The target is a DUF4253 domain-containing protein from Cyanophyceae. Its site consists mostly of loops, with help from helix and strand, and offers a nanobody binder a mix of aromatic rings, acidic side chains and exposed backbone.

Target sequence: MIQNRQFEAEIIKLMADYGCYPLWWVSPDKVGDIDPESLPLIPETISRLEKWTEVYDATLNWQDPANSPELSPEAEAAFEKEGISLWKQLQTELAPNYQVVYFSESLGKVLSDPSEL

Starting nanobody: QVQLQESGGGLVQPGGSLRLSCAASGFTDDTLLMSWVRQAPGEGREWVSYIGYSTSFTYYADSVKGRFTIARDNVKNTLYLLMDSLKSDDTAVYYCARLLRRGGGSSRDGLEIVWGQGTQVTVSS

The predicted pose of the binder on its target:
Amino acid sequence: MIQNRQFEAEIIKLMADYGCYPLWWVSPDKVGDIDPESLPLIPETISRLEKWTEVYDATLNWQDPANSPELSPEAEAAFEKEGISLWKQLQTELAPNYQVVYFSESLGKVLSDPSEL
Amino acid sequence: QVQLQESGGGLVQPGGSLRLSCAASGFTDDTLLMSWVRQAPGEGREWVSYIGYSTSFTYYADSVKGRFTIARDNVKNTLYLLMDSLKSDDTAVYYCARLLRRGGGSSRDGLEIVWGQGTQVTVSS
Repeated sequence: MIQNRQFEAEIIKLMADYGCYPLWWVSPDKVGDIDPESLPLIPETISRLEKWTEVYDATLNWQDPANSPELSPEAEAAFEKEGISLWKQLQTELAPNYQVVYFSESLGKVLSDPSEL
Repeated sequence: QVQLQESGGGLVQPGGSLRLSCAASGFTDDTLLMSWVRQAPGEGREWVSYIGYSTSFTYYADSVKGRFTIARDNVKNTLYLLMDSLKSDDTAVYYCARLLRRGGGSSRDGLEIVWGQGTQVTVSS
């Protein structure tokens, strides 16, 4: 019997959501959001993730959701641009043990490779 | 489709406690922020608490802070509200709610709220 030597990376999804860390398990054996401090990330990347999450959380009026602010088109584009930049940084820092996919708010779908942009 | 069903309401004396439950079904990838909302007769809705998927993220309205505790069990897909030190002005119908931003292509306008049926809480001596 021939042993398969291919390494299979765990999959992490970069996705903003309210009141959550922006990193998520995708593998069948793990569920939920991931504290970025539990991963081998540099402090700058962790800080950028926190700031990115804060921008998303600010789109909800927590006392009156019906009066929630909307991002301008420029702010939405900036949010997506930072998201894509973080995605590439995460791929670099977490390779080869983790694969990172990205949920694009503007496309409404998960992307596996920046070339899909 | 997420569907929400509350239980645990009832009549309680001032200073008493109640535990509300909300069963969620039809879970999707973007159903992560949940809330308890109350509405007293003739009043508007008050958003009393929120919890994210990571249960370390919680928010409380000033009117309930220190008295109410929100929790969720992500294995059972159940949301809870533990209400302590109840006062007469806590009397209301309590709803659980799930908040999501509608997605699909480039459209991300508007916030969709899925509501439960509500459970009555009455605080009366």

Residues are numbered sequentially along each chain, not by an antibody scheme. None of these binders has been made or assayed, so every structure and outcome is computed. Each design is built on, and compared with, the best so far, called the incumbent.

Design 1 makes the edit G105L in CDR3, where the glycine only grazes target E105. What does a leucine do here?

Prediction: The edit is computed to be favorable and is kept. L105 lies against target Y56, L71, E76 and F79, and its backbone hydrogen-bonds to E76 and to the backbone of L71. Binder R108 also gains contact with target E70. Covering this largely hydrophobic patch probably explains the gain.

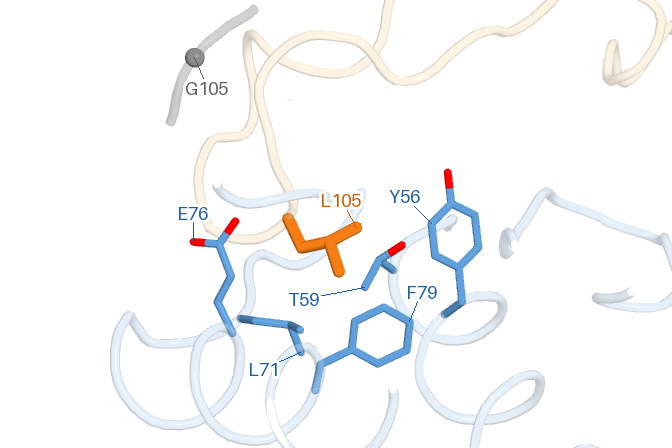
G105L with the old binder overlaid on the new pose, showing the old residue in gray, the new in orange, and target Y56, T59, L71, E76 and F79 in blue. Here and below, any dashes link polar atoms that lie close in one sampled model; the text follows the consensus of the predictions, so the two can differ.

In CDR2, Y50 rests against target W62 and hydrogen-bonds to its backbone. How does design 2, Y50I, fare?

Prediction: It is predicted to bind more weakly. I50 touches target W62 and P65, while binder F57 trades target W62 for C20. Isoleucine has no hydroxyl, and the lost hydrogen bond is a likely cost.

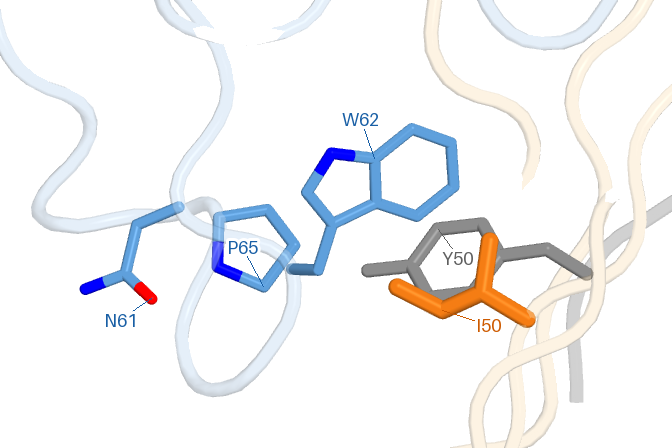
Y50I beside target N61, W62 and P65.

R108 in CDR3 contacts target E70 and hydrogen-bonds to it through its own backbone. What follows from R108V in design 3?

Prediction: Computed binding is about the same, and the incumbent keeps R108. Valine only brushes E70, which suggests that these contacts contribute little.

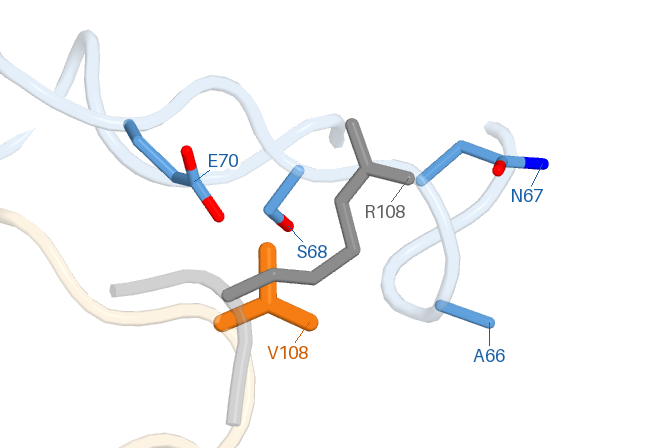
R108V near target A66, N67, S68 and E70.

Design 4 carries L33I in CDR1, where leucine sits against target Y18 and W62. Does the choice of isomer matter?

Prediction: The edit is predicted to destabilize the complex. I33 touches the same two rings, so the contacts do not explain the result. Branching nearer the backbone may fit less comfortably.

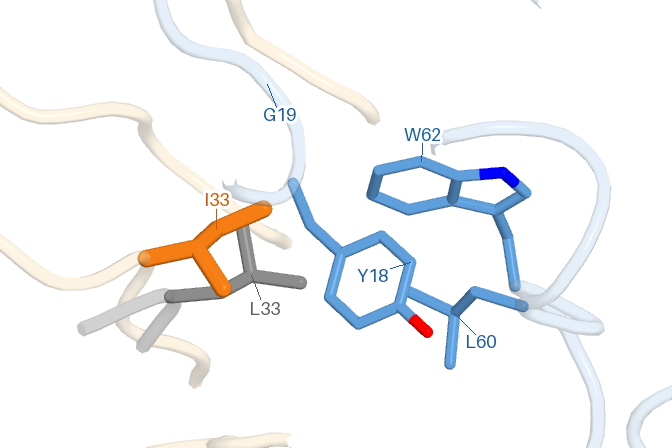
L33I with target Y18, G19, L60 and W62.

S54 in CDR2 lies at the edge of contact with target D33. What happens with S54R in design 5?

Prediction: Arginine is computed to be unfavorable. Despite the nearby acid, it finds no lasting partner on the target, perhaps because it is too long and flexible to settle there.

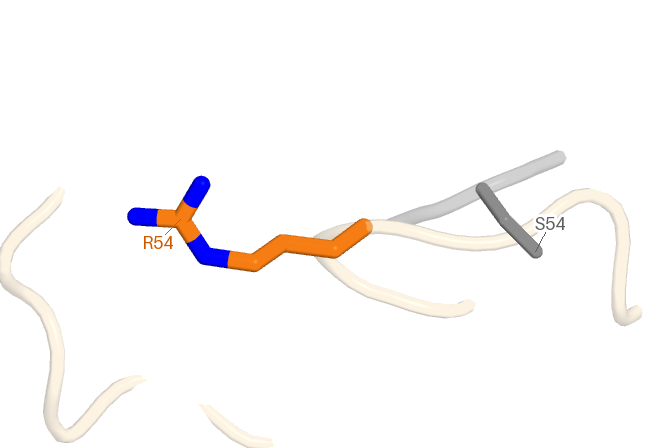
S54R with the old binder overlaid on the new pose and no target residue in drawing range.

F57 in CDR2 lies against target G19 and W62. How does design 6, F57W, compare?

Prediction: Predicted binding is essentially unchanged, so F57 stays. Tryptophan meets the same two residues, and its larger ring system apparently adds nothing.

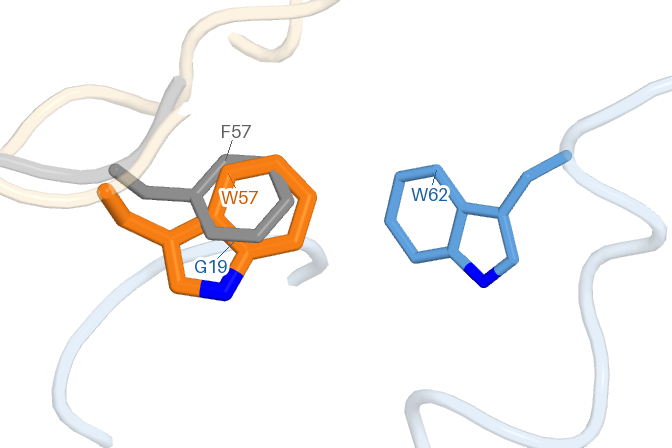
F57W next to target G19 and W62.

Design 7 applies Y50L to the CDR2 tyrosine that touches target W62 and bonds to its backbone. What is the effect?

Prediction: Leucine is predicted to destabilize the complex. Like isoleucine, it still reaches W62 but loses the hydrogen bond. Both results point to a need for tyrosine's hydroxyl, its ring, or both.

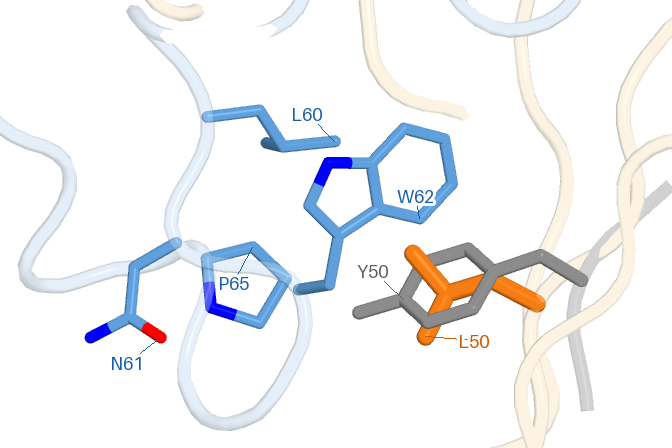
Y50L with target L60, N61, W62 and P65.

In design 8, F57S puts a small polar residue in place of the CDR2 ring that contacts target G19 and W62. How does the complex respond?

Prediction: This nanobody is predicted to bind more weakly. S57 touches G19 and hydrogen-bonds to its backbone but no longer reaches W62. The new bond seems not to repay the lost aromatic packing.

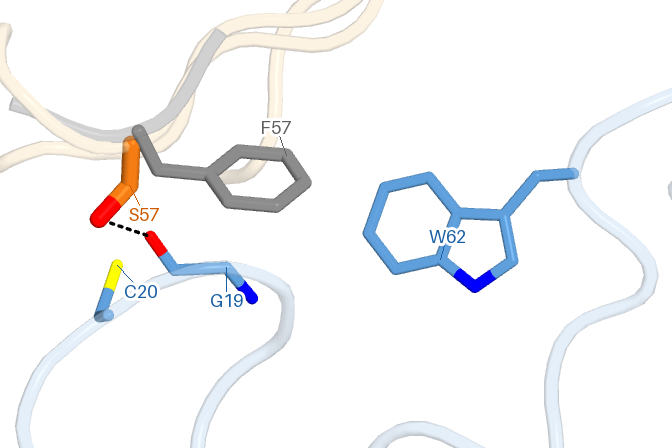
F57S near target G19, C20 and W62.

L32 in CDR1 makes only glancing contact with target D17. What does L32H do in design 9?

Prediction: It is predicted to stabilize the complex, and H32 joins L105 in the incumbent. Histidine hydrogen-bonds to D17, although binder T31 loses contact with that residue. A hydrogen-bond donor plausibly suits the carboxylate better than a hydrocarbon does.

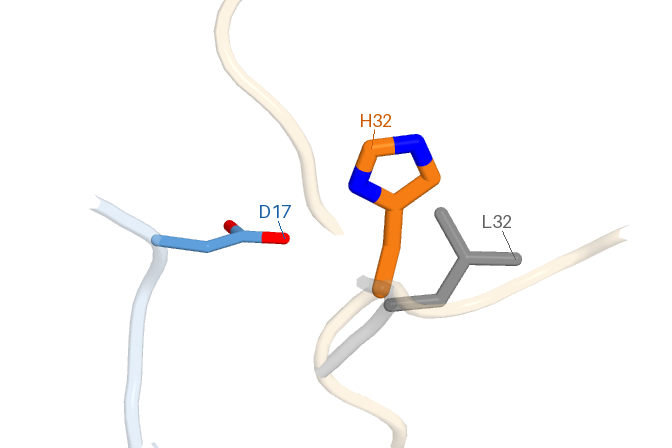
L32H beside target D17.

G52 in CDR2 lightly brushes target Y18 and G19. Where does design 10, G52E, stand?

Prediction: The edit is computed to be strongly unfavorable. E52 contacts target C20 but brings its negative charge close to target D17. Binder H32 loses its bond to D17, and binder Y53 comes away from target W24 and G32. Repulsion and crowding probably both contribute.

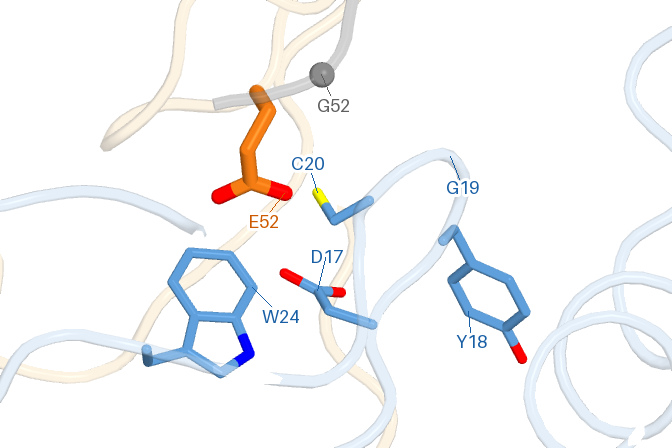
G52E among target D17, Y18, G19, C20 and W24.

Design 11 pairs H32F in CDR1 with F57Y in CDR2. The histidine bonds to target D17, and F57 touches target G19 and W62. What is the net result?

Prediction: The pair is computed to be unfavorable. F32 bonds to D17 only through its backbone, and Y57 keeps G19 but loses W62. Either edit could be responsible, since neither is tried alone.

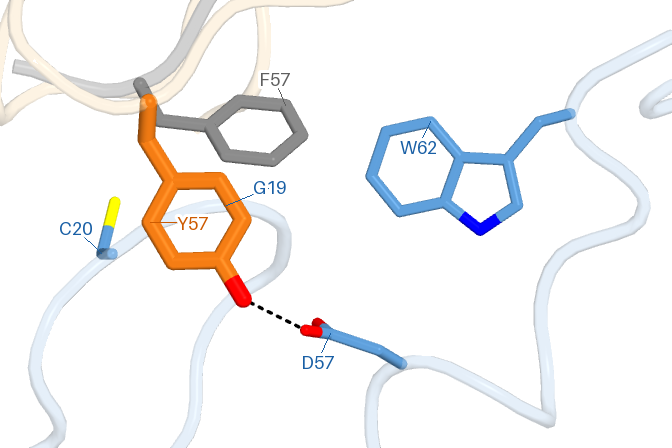
F57Y with target G19, C20, D57 and W62.

Design 12 combines S54H and T55G in CDR2. In the incumbent, S54 hydrogen-bonds to target D33, while T55 has no persistent partner on the target. What do the edits do together?

Prediction: The design is predicted to bind more tightly, and both edits carry forward. H54 keeps a bond to D33 while packing against it and target Y21, G55 stays clear of the target, and binder L105 gains target T59. The added packing may help, as may glycine's backbone freedom, but the two effects cannot be separated.

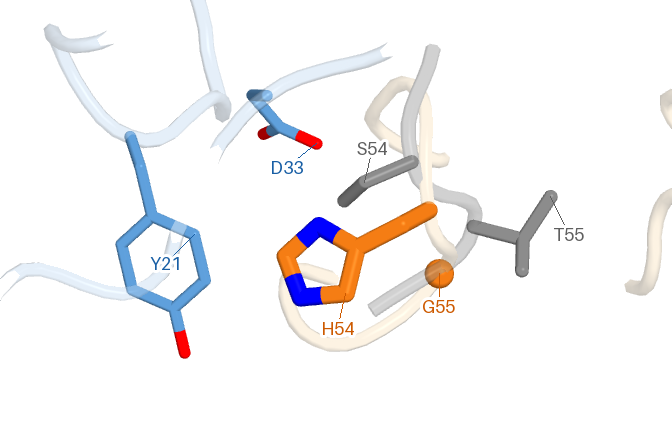
S54H and T55G near target Y21 and D33.

With F57L, design 13 replaces the CDR2 ring against target G19 and W62 with an aliphatic side chain. How does it fare?

Prediction: It is predicted to bind much more weakly. L57 touches target G19 and C20 but not W62. Binder H32, Y53 and H54 also lose their respective links to target D17, G32 and Y21. A ring that reaches W62 may steady the wider interface, though it is unclear why leucine disturbs more than serine.

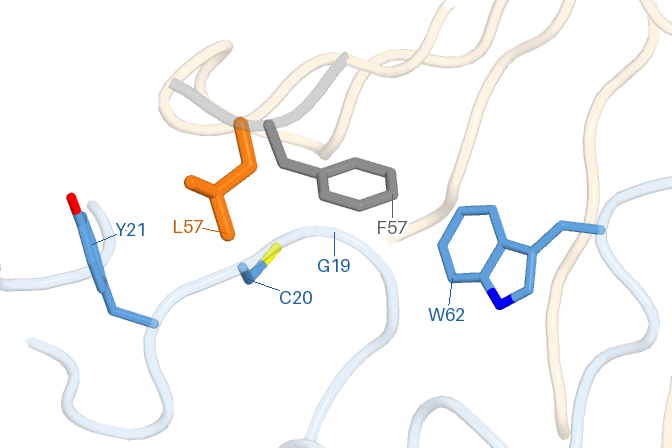
F57L with target G19, C20, Y21 and W62.

Design 14 makes L33Y in CDR1 and H54Y in CDR2. L33 contacts target Y18 and W62, while H54 touches target Y21 and bonds to D33. What comes of two tyrosines?

Prediction: Together they are predicted to destabilize the complex greatly. Y33 retains its packing and adds hydrogen bonds to the backbone of target Y18 and G19. Y54 shifts to target W24, V31 and G32, leaving binder S56 to bond with D33, and binder H32 loses its bond to target D17. The larger rings may displace the loops, but neither edit can be blamed alone.

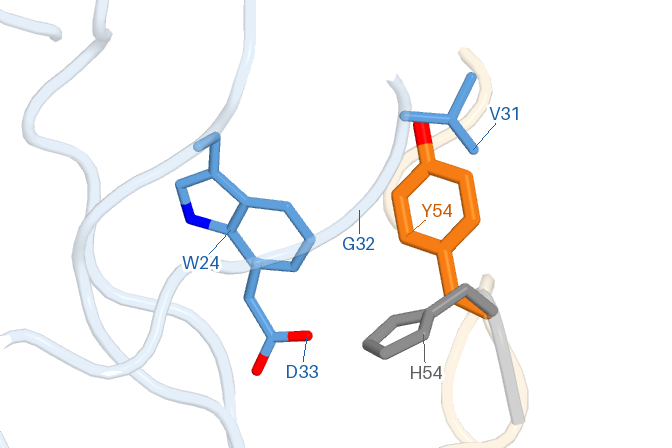
H54Y with target W24, V31, G32 and D33, the old binder overlaid on the new pose.

Design 15 edits CDR3 with R101V and I113L. R101 hydrogen-bonds to target Y18 and the backbone of T59, and I113 skims target P65. What is the outcome?

Prediction: The combination is computed to be highly unfavorable. V101 touches Y18 but makes neither bond, and L113 has no consistent target contact. Binder R108 picks up bonds to Y18 and T59, while binder L105 loses T59. Removing R101 is the likelier cause, although no design isolates it.

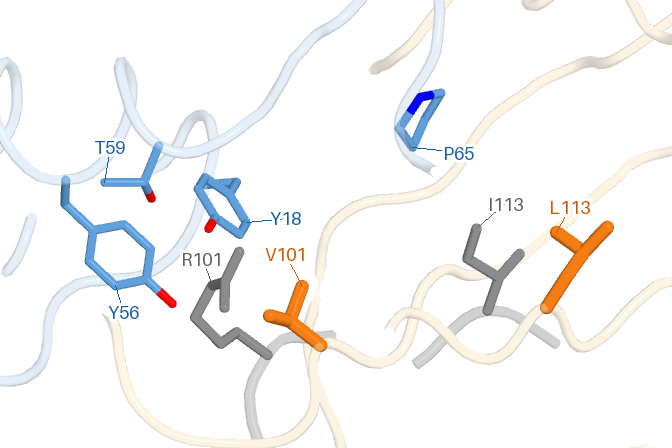
R101V and I113L with target Y18, Y56, T59 and P65.

The best overall is design 12, which carries L32H, S54H, T55G and G105L. It is predicted to bind far more tightly than the start, and its interface is modelled with confidence.

Final nanobody: QVQLQESGGGLVQPGGSLRLSCAASGFTDDTHLMSWVRQAPGEGREWVSYIGYHGSFTYYADSVKGRFTIARDNVKNTLYLLMDSLKSDDTAVYYCARLLRRGGLSSRDGLEIVWGQGTQVTVSS

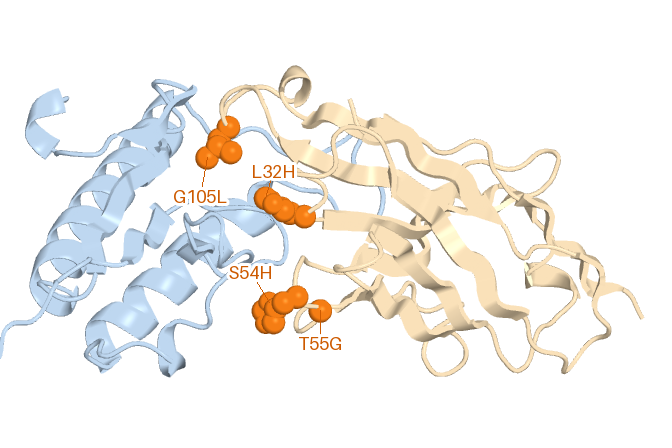
The final complex, with the target in pale blue, the binder in pale orange and side chains that differ from the start as orange spheres.

Against this target, the predictions favor a binder that surrounds target W62 with L33, Y50, F57 and Y59, while its W47, L99 and L111 cover target P65. They prefer leucine at binder position 33, tyrosine at 50, and phenylalanine or tryptophan at 57. In CDR3, they favor leucine at 105 for the hydrophobic patch around target Y56 and F79, and probably arginine at 101 for its hydrogen bonds, whereas 108 tolerates valine. Histidine suits position 32, opposite target D17, and also 54, opposite target D33, at least alongside glycine at 55.

The predictions argue against an acidic side chain in place of binder G52, arginine at 54, aliphatic residues at 50, leucine or serine at 57, and paired tyrosines at 33 and 54. An added hydrogen bond is no guarantee of a computed gain when existing contacts are lost along the way.